Target, dihydroneopterin aldolase from Alphaproteobacteria: MIRKQRSIAVENLVVSASIGIYPHEHEAPQRVRLSFDAEVALPDSLSDDFSNVLSYEVFVNTARAMMLEGHFNLLETLVDELADRVFSDTRMISLRVKGEKLDVFEDAESASVTVTLSREP

Starting nanobody, numbered sequentially along the chain: QVQLQESGGGLVQPGGSLRLSCAASGSTFGINIMGWYRQVPGKERELVATIFSSGRTGFADSARGRFTISRGNAKNTVYLQMNNLKPEDTAVYYCWSFLASVPGGDTWGQGTQVTVSS

Predicted complex (target, then binder):
Amino acid sequence: MIRKQRSIAVENLVVSASIGIYPHEHEAPQRVRLSFDAEVALPDSLSDDFSNVLSYEVFVNTARAMMLEGHFNLLETLVDELADRVFSDTRMISLRVKGEKLDVFEDAESASVTVTLSREP
Amino acid sequence: QVQLQESGGGLVQPGGSLRLSCAASGSTFGINIMGWYRQVPGKERELVATIFSSGRTGFADSARGRFTISRGNAKNTVYLQMNNLKPEDTAVYYCWSFLASVPGGDTWGQGTQVTVSS
């Protein structure tokens, strides 16, 4: 018997975000890098029909629309809200979202927050 | 499938206003996001305004403060109110919806021309 498990992902999506608590952060956007990884339920059959699969486009479209809503004080809030919105389809069994501020430190690649969601049995 | 029909475009003088409407029909349950893109010929489509099913709204910097987006009661209709229009707003405006529950859940309207003459 072969077990199959499927994940969908979007990695290293860079968006321009209004984020941070300092006054200068309210004046200019910052680069935020987002990565999504989700385990998805398998349909009973896959007949090469797009109606049978969950789209990774949900990650990109949700992120881009959310960046238009205004300012986030905390990276934690941005990542939590993004995860909550993406995780609405019950075919998504688990979700990991990582958000990175790329411009915080000269000598570090990023400062990040990661959220993991899963459905309880 | 979802079908989108725009209306309300036209010719307007700088400083004027237009209200675009977009009616969604078909399998519309679960639409996560609706919004408006615009496109000047030869350039990429630009996301202008969005509204989530929760009612949260967002705007591109070029539109913020001048445009508003809203939903009609009991209808899958979205409105873009455009005020203080500028020649730079001249474009084809596309209604857009996204249904996350299916792949390729993006749906586009046919577009409506907005022309702001200088």

All structures and binding outcomes described here were computed rather than measured.

## Step 1: positions 32, 52 and 58

With p.Asn32Tyr, p.Phe52Tyr and p.Gly58Asn together, the binder was predicted to suffer a large loss of binding. No reliable pose emerged. In the template (the best design so far, here the starting nanobody), CDR2 Phe52 lay against target Thr62, Ala65, Met66, Glu69 and Arg85. Binder Asn32 only grazed target Ser88, as did Gly58 with target Leu68 and Glu69. Each change added bulk, so crowding was plausible, but none could be blamed individually.

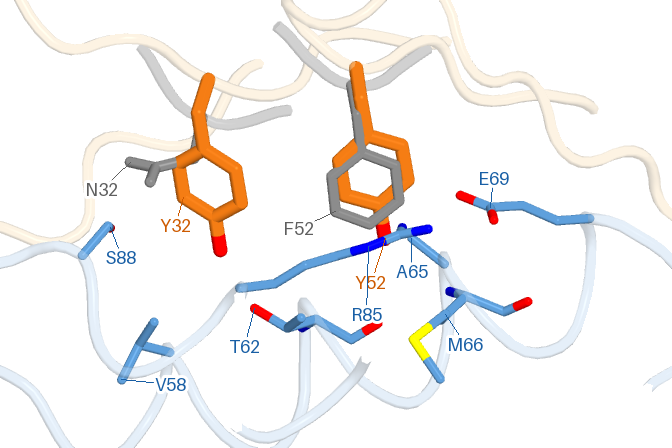
Changes p.Phe52Tyr and p.Asn32Tyr overlaid on the template's pose near target Thr62, Ala65, Met66 and Ser88, with old side chains gray, new ones orange and target residues blue. Here and below, any dashes link polar atoms that lie close in one sampled model; the text counts only contacts that most of the models share.

## Step 2: position 98

In the modelled complex, the p.Phe98Tyr variant bound about as favorably as the template. Like the phenylalanine, this CDR3 tyrosine rested on target Glu57, Val58 and Asn61, and its hydroxyl added a hydrogen bond to the Val58 backbone. That bond may only have repaid the cost of taking the hydroxyl out of water. Phe98 stayed.

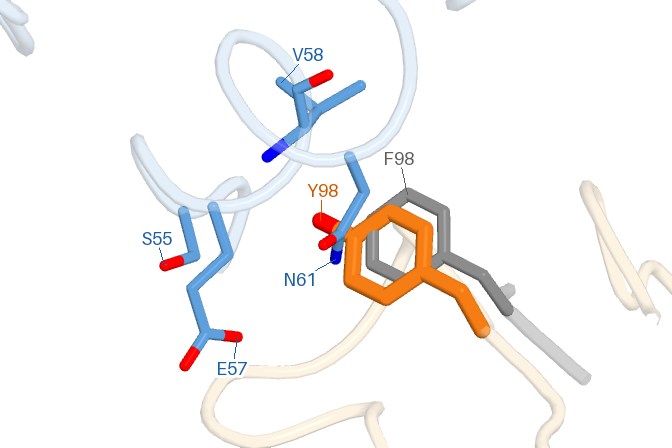
Change p.Phe98Tyr beside target Glu57, Val58 and Asn61.

## Step 3: position 58

Relative to the template, p.Gly58Tyr made the predicted interaction much weaker. The variant could not be placed with confidence. CDR2 Gly58 sat at the edge of target Leu68 and Glu69, next to binder Phe59, whose backbone hydrogen-bonded to that of Leu68. Such a close approach of main chains probably left little room for a side chain.

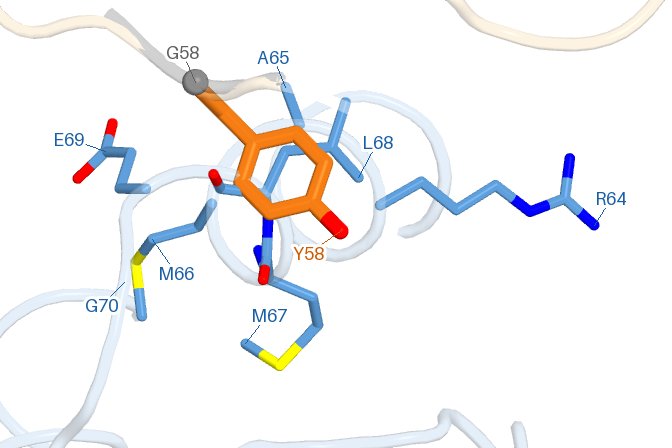
Change p.Gly58Tyr overlaid on the template's pose near target Leu68 and Glu69.

## Step 4: position 98

For predicted binding, p.Phe98Leu was strongly detrimental. No dependable arrangement of the complex was found. Leucine kept the hydrophobic character but lacked the flat ring that had covered target Glu57, Val58 and Asn61. Since tyrosine had been tolerated, the ring's size and shape seemed to matter.

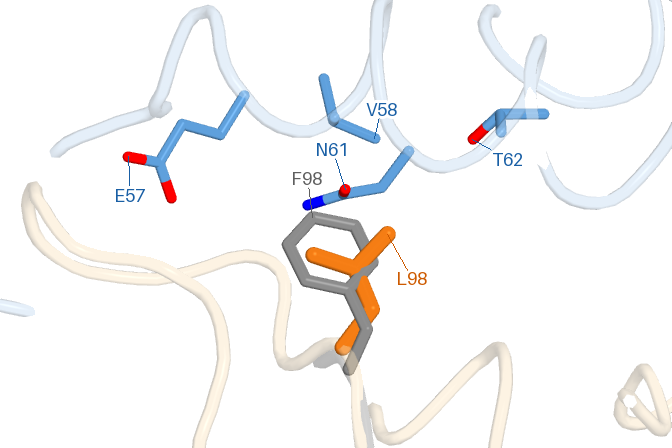
Change p.Phe98Leu with target Glu57, Val58, Asn61 and Thr62.

## Step 5: positions 56, 58 and 105

Giving the binder p.Arg56Asn, p.Gly58Ser and p.Gly105Arg resulted in a large predicted loss of binding. The pose became uncertain. CDR2 Arg56 had formed a salt bridge with target Glu69, which neutral asparagine could not replace. Binder Gly58 and CDR3 Gly105, the latter just brushing target Glu57, both acquired side chains. Lost charge pairing, crowding or reduced loop flexibility could each have contributed.

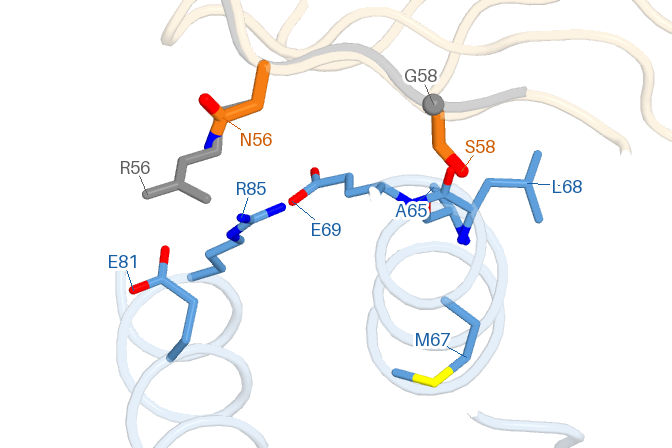
Changes p.Arg56Asn and p.Gly58Ser overlaid on the template's pose near target Leu68, Glu69 and Arg85.

## Step 6: position 50

In simulations, the p.Thr50Trp variant bound far less favorably than the template. It yielded no trustworthy pose. The small CDR2 threonine had sat directly against Ala65 on a target helix, where an indole ring was probably too large to fit.

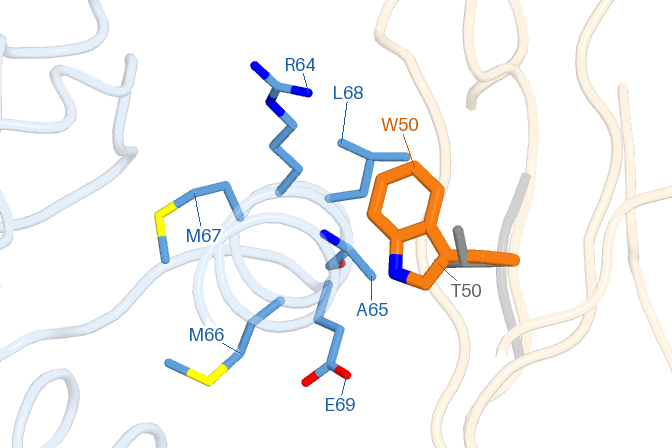
Change p.Thr50Trp overlaid on the template's pose near target Arg64, Ala65 and Leu68.

## Step 7: position 50

Compared with the template, p.Thr50Met greatly weakened the computed interaction. Again the binder found no convincing placement. Methionine is slimmer and more flexible than tryptophan, yet longer than threonine, suggesting that even moderate extra length did not fit against target Ala65.

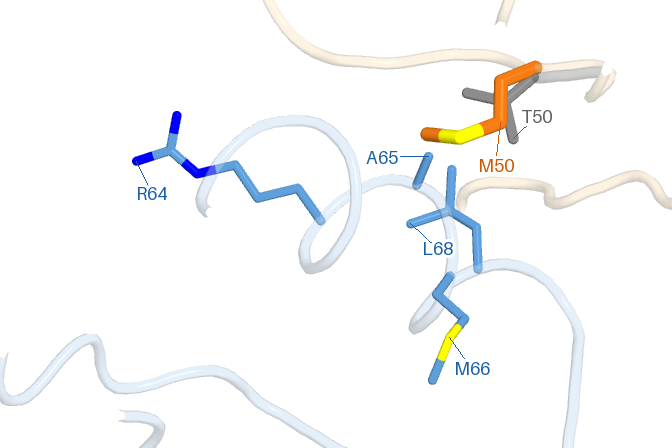
Change p.Thr50Met overlaid on the template's pose near target Ala65 and Leu68.

## Step 8: positions 100, 101 and 106

The combination of p.Ala100Leu, p.Ser101Asn and p.Asp106Asn was beneficial for predicted binding. All three lay in CDR3. Binder Ala100 had touched target Val58, whereas Leu100 leaned on Asp89. Binder Ser101 had made a backbone hydrogen bond to target Arg91. Asn101 instead made one to Asp89, packed against that residue and hydrogen-bonded to Thr90, including its backbone.

Binder Asp106 had hydrogen-bonded to target Asn61 while sitting near the like charge of Glu57. Neutral Asn106 bonded to both, plausibly turning a repulsion into an attraction. Elsewhere, binder Ile33 lost target Asn61, and Pro103 left target Phe50 and Val53. The gain could not be assigned to one change, and the whole variant became the template.

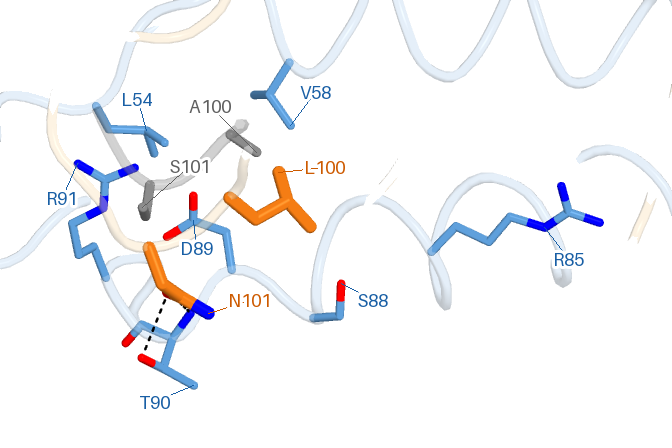
Changes p.Ser101Asn and p.Ala100Leu with target Val58, Asp89, Thr90 and Arg91.

## Step 9: position 56

Adding p.Arg56Lys to the binder left predicted binding essentially unchanged. Lysine gave up the arginine's packing on target Glu69 and remained near the like charge of target Arg85. That packing therefore appeared dispensable, at least with the positive charge retained. The template kept Arg56.

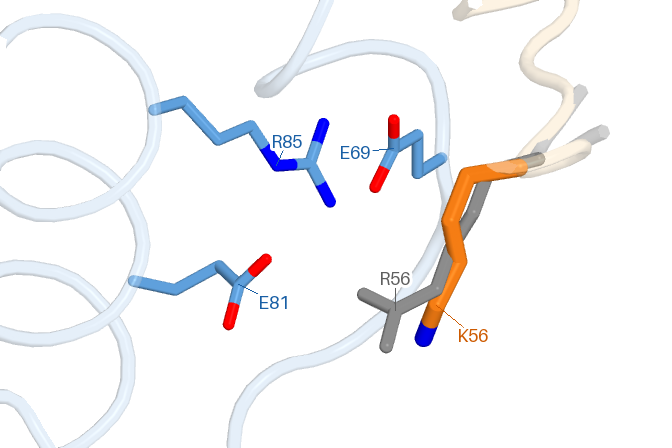
Change p.Arg56Lys with target Glu69, Glu81 and Arg85.

## Step 10: position 54

In the computed complex, the p.Ser54Asp variant bound less favorably than the template. Neither serine nor aspartate at this CDR2 position touched the target consistently, so the contacts did not explain the loss.

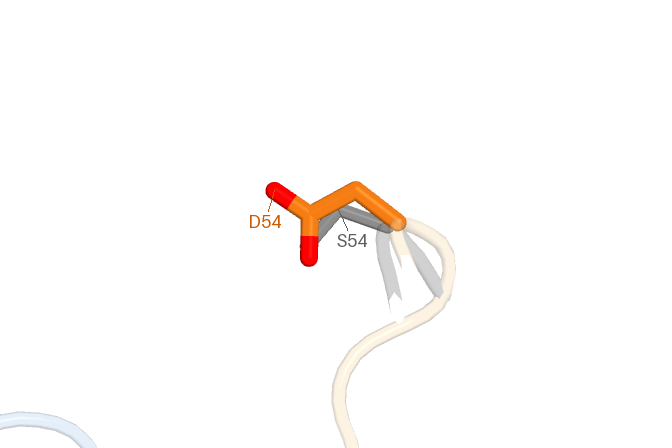
Change p.Ser54Asp, with no target residue close enough to be drawn.

## Step 11: positions 54, 56 and 101

Relative to the template, p.Ser54Asp, p.Arg56Lys and p.Asn101Gly together made the modelled interaction much weaker. This time binder Asp54 formed a salt bridge with target Arg85, Lys56 lay against Glu69, and Pro103 regained Phe50. Gly101 kept the backbone bond to target Asp89 but lost the packing there and the hydrogen bonds to Thr90.

Alone, Lys56 had been neutral and Asp54 less costly than this combination. Removing the Asn101 side chain therefore probably contributed, although it was not tested separately.

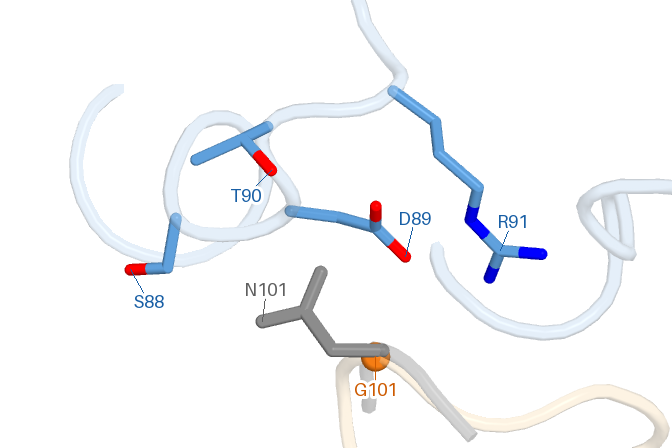
Change p.Asn101Gly with target Ser88, Asp89, Thr90 and Arg91.

## Step 12: positions 52, 57 and 103

For expected binding, the set p.Phe52Trp, p.Thr57Lys and p.Pro103Ser was detrimental. Binder Trp52 still covered target Thr62, Ala65 and Arg85, and exchanged packing on Glu69 for a hydrogen bond. Lys57, like the CDR2 threonine before it, scarcely reached Glu69. In CDR3, Pro103 had rested on target Asn52, whereas Ser103 lay against Ser51 and hydrogen-bonded to Arg91 and the backbones of Ser51 and Val53.

Meanwhile, binder Ile33 lost target Ala65, and Asn101 lost its backbone bond to Asp89 and part of its bonding to Thr90. The new polar contacts apparently did not compensate, though the responsible change remained unclear.

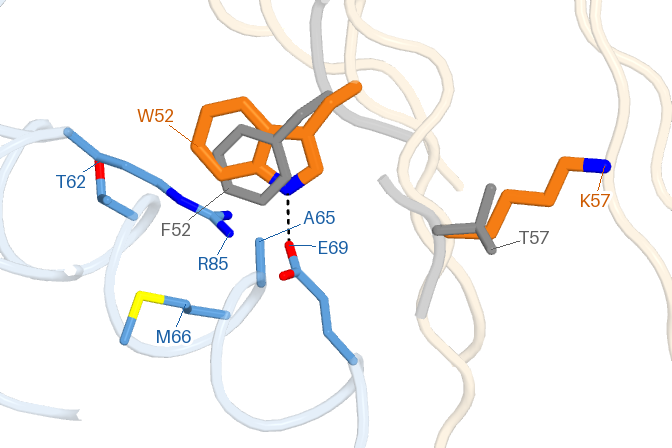
Changes p.Phe52Trp and p.Thr57Lys with target Thr62, Ala65, Glu69 and Arg85.

## Step 13: positions 56, 58 and 98

When the binder took on p.Arg56His, p.Gly58Asn and p.Phe98Val, predicted binding fell sharply. No credible pose remained. The variant had a shorter, mostly neutral residue facing target Glu69, a side chain at binder position 58, and no ring over target Glu57, Val58 and Asn61. The latter two features echoed steps 3 and 4, but their effects could not be separated.

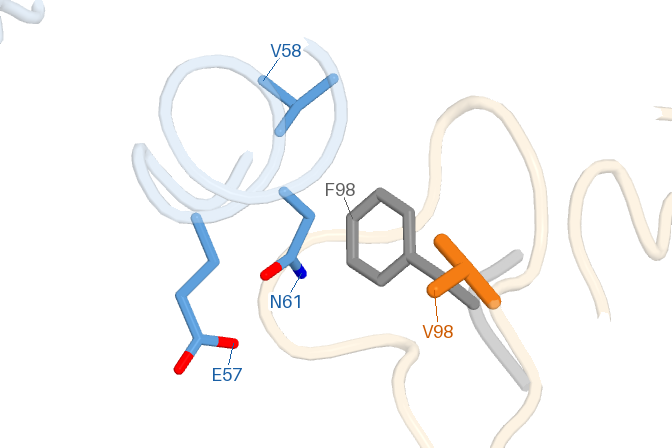
Change p.Phe98Val overlaid on the template's pose near target Glu57, Val58 and Asn61.

## Step 14: position 98

In simulations, the p.Phe98Ala variant bound much less favorably than the template. Alanine reached target Asn61 but neither Glu57 nor Val58. Binder Asn101 also lost its hydrogen bonds to target Asp89 and Thr90, while Ile33 returned to Asn61 and Pro103 to Phe50 and Val53. The ring thus seemed both to cover the helix and to position the rest of CDR3.

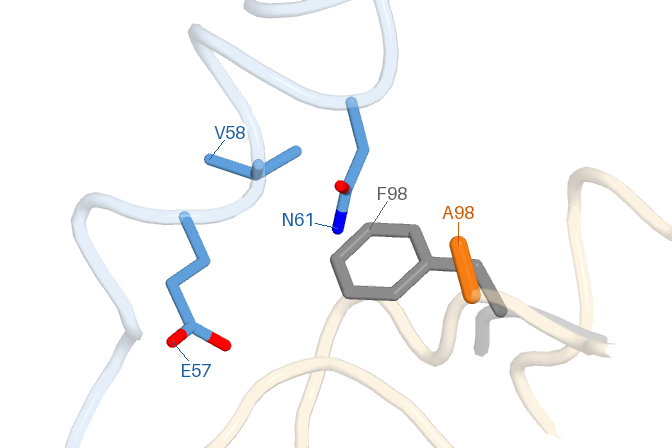
Change p.Phe98Ala beside target Glu57, Val58 and Asn61.

## Step 15: position 104

Compared with the template, p.Gly104Asn made the predicted interaction stronger. Neither residue at this CDR3 position held a lasting contact with the target, but neighboring Pro103 gained packing on target Phe50. The effect was probably indirect, perhaps because replacing glycine restricted the loop to a suitable shape. This variant became the template.

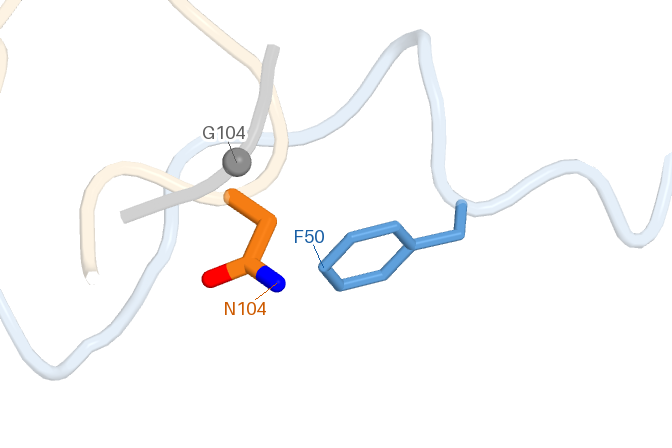
Change p.Gly104Asn with target Phe50.

## Step 16: position 50

For modelled binding, p.Thr50Tyr was severely detrimental. The complex had no well-defined pose. Tyrosine retained a hydroxyl but put a large ring where threonine had met target Ala65. As with tryptophan and methionine, lack of space was the likeliest cause, and Thr50 stayed.

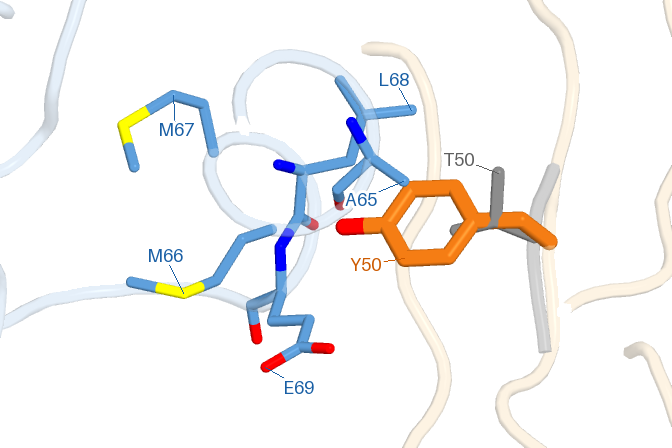
Change p.Thr50Tyr overlaid on the template's pose near target Ala65 and Leu68.

## The resulting design

The best design came from step 15 and carried p.Ala100Leu, p.Ser101Asn, p.Gly104Asn and p.Asp106Asn. It was predicted to bind far better than the starting nanobody, with moderate confidence in the interface.

Final sequence: QVQLQESGGGLVQPGGSLRLSCAASGSTFGINIMGWYRQVPGKERELVATIFSSGRTGFADSARGRFTISRGNAKNTVYLQMNNLKPEDTAVYYCWSFLLNVPNGNTWGQGTQVTVSS

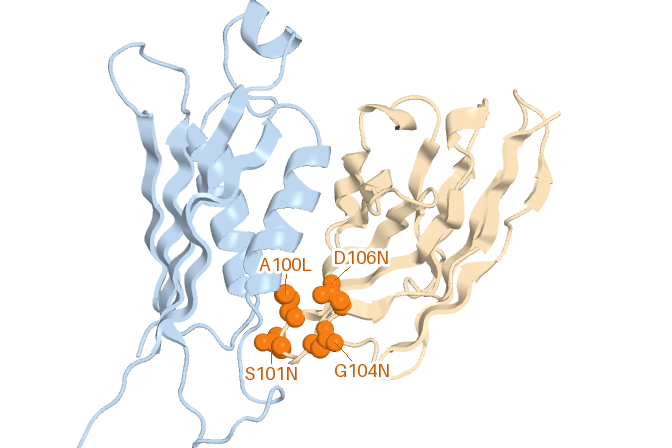
The whole final complex, with the target pale blue, the binder pale orange and side chains that differ from the start as orange spheres.

## What the predictions favored

Along the target's helical surface, the predictions favored an aromatic ring at binder position 98, phenylalanine or tyrosine, over Glu57, Val58 and Asn61. They also favored a small residue at 50 against Ala65 and glycine at 58 beside Leu68. Binder Phe52 covered target Thr62, Ala65, Glu69 and Arg85, and either arginine or lysine served at 56 near Glu69. Binder Leu47, Phe59 and Arg64 held target Leu68, while Ile33 met Ala65 and Trp96 met Asn61, although these binder positions were never varied.

In CDR3, the favored set combined Leu100 against target Ser88 and Asp89, Asn101 hydrogen-bonding to Asp89 and Thr90, and neutral Asn106 bonding to Glu57 and Asn61. Asparagine was preferred to glycine at 104, with Pro103 resting on target Phe50 and Ser51.

The predictions argued against bulk at binder positions 50 and 58, aliphatic residues at 98 and aspartate at 54. Extra hydrogen bonds or salt bridges did not ensure a predicted gain, particularly when Asn101 lost its hold on the target loop.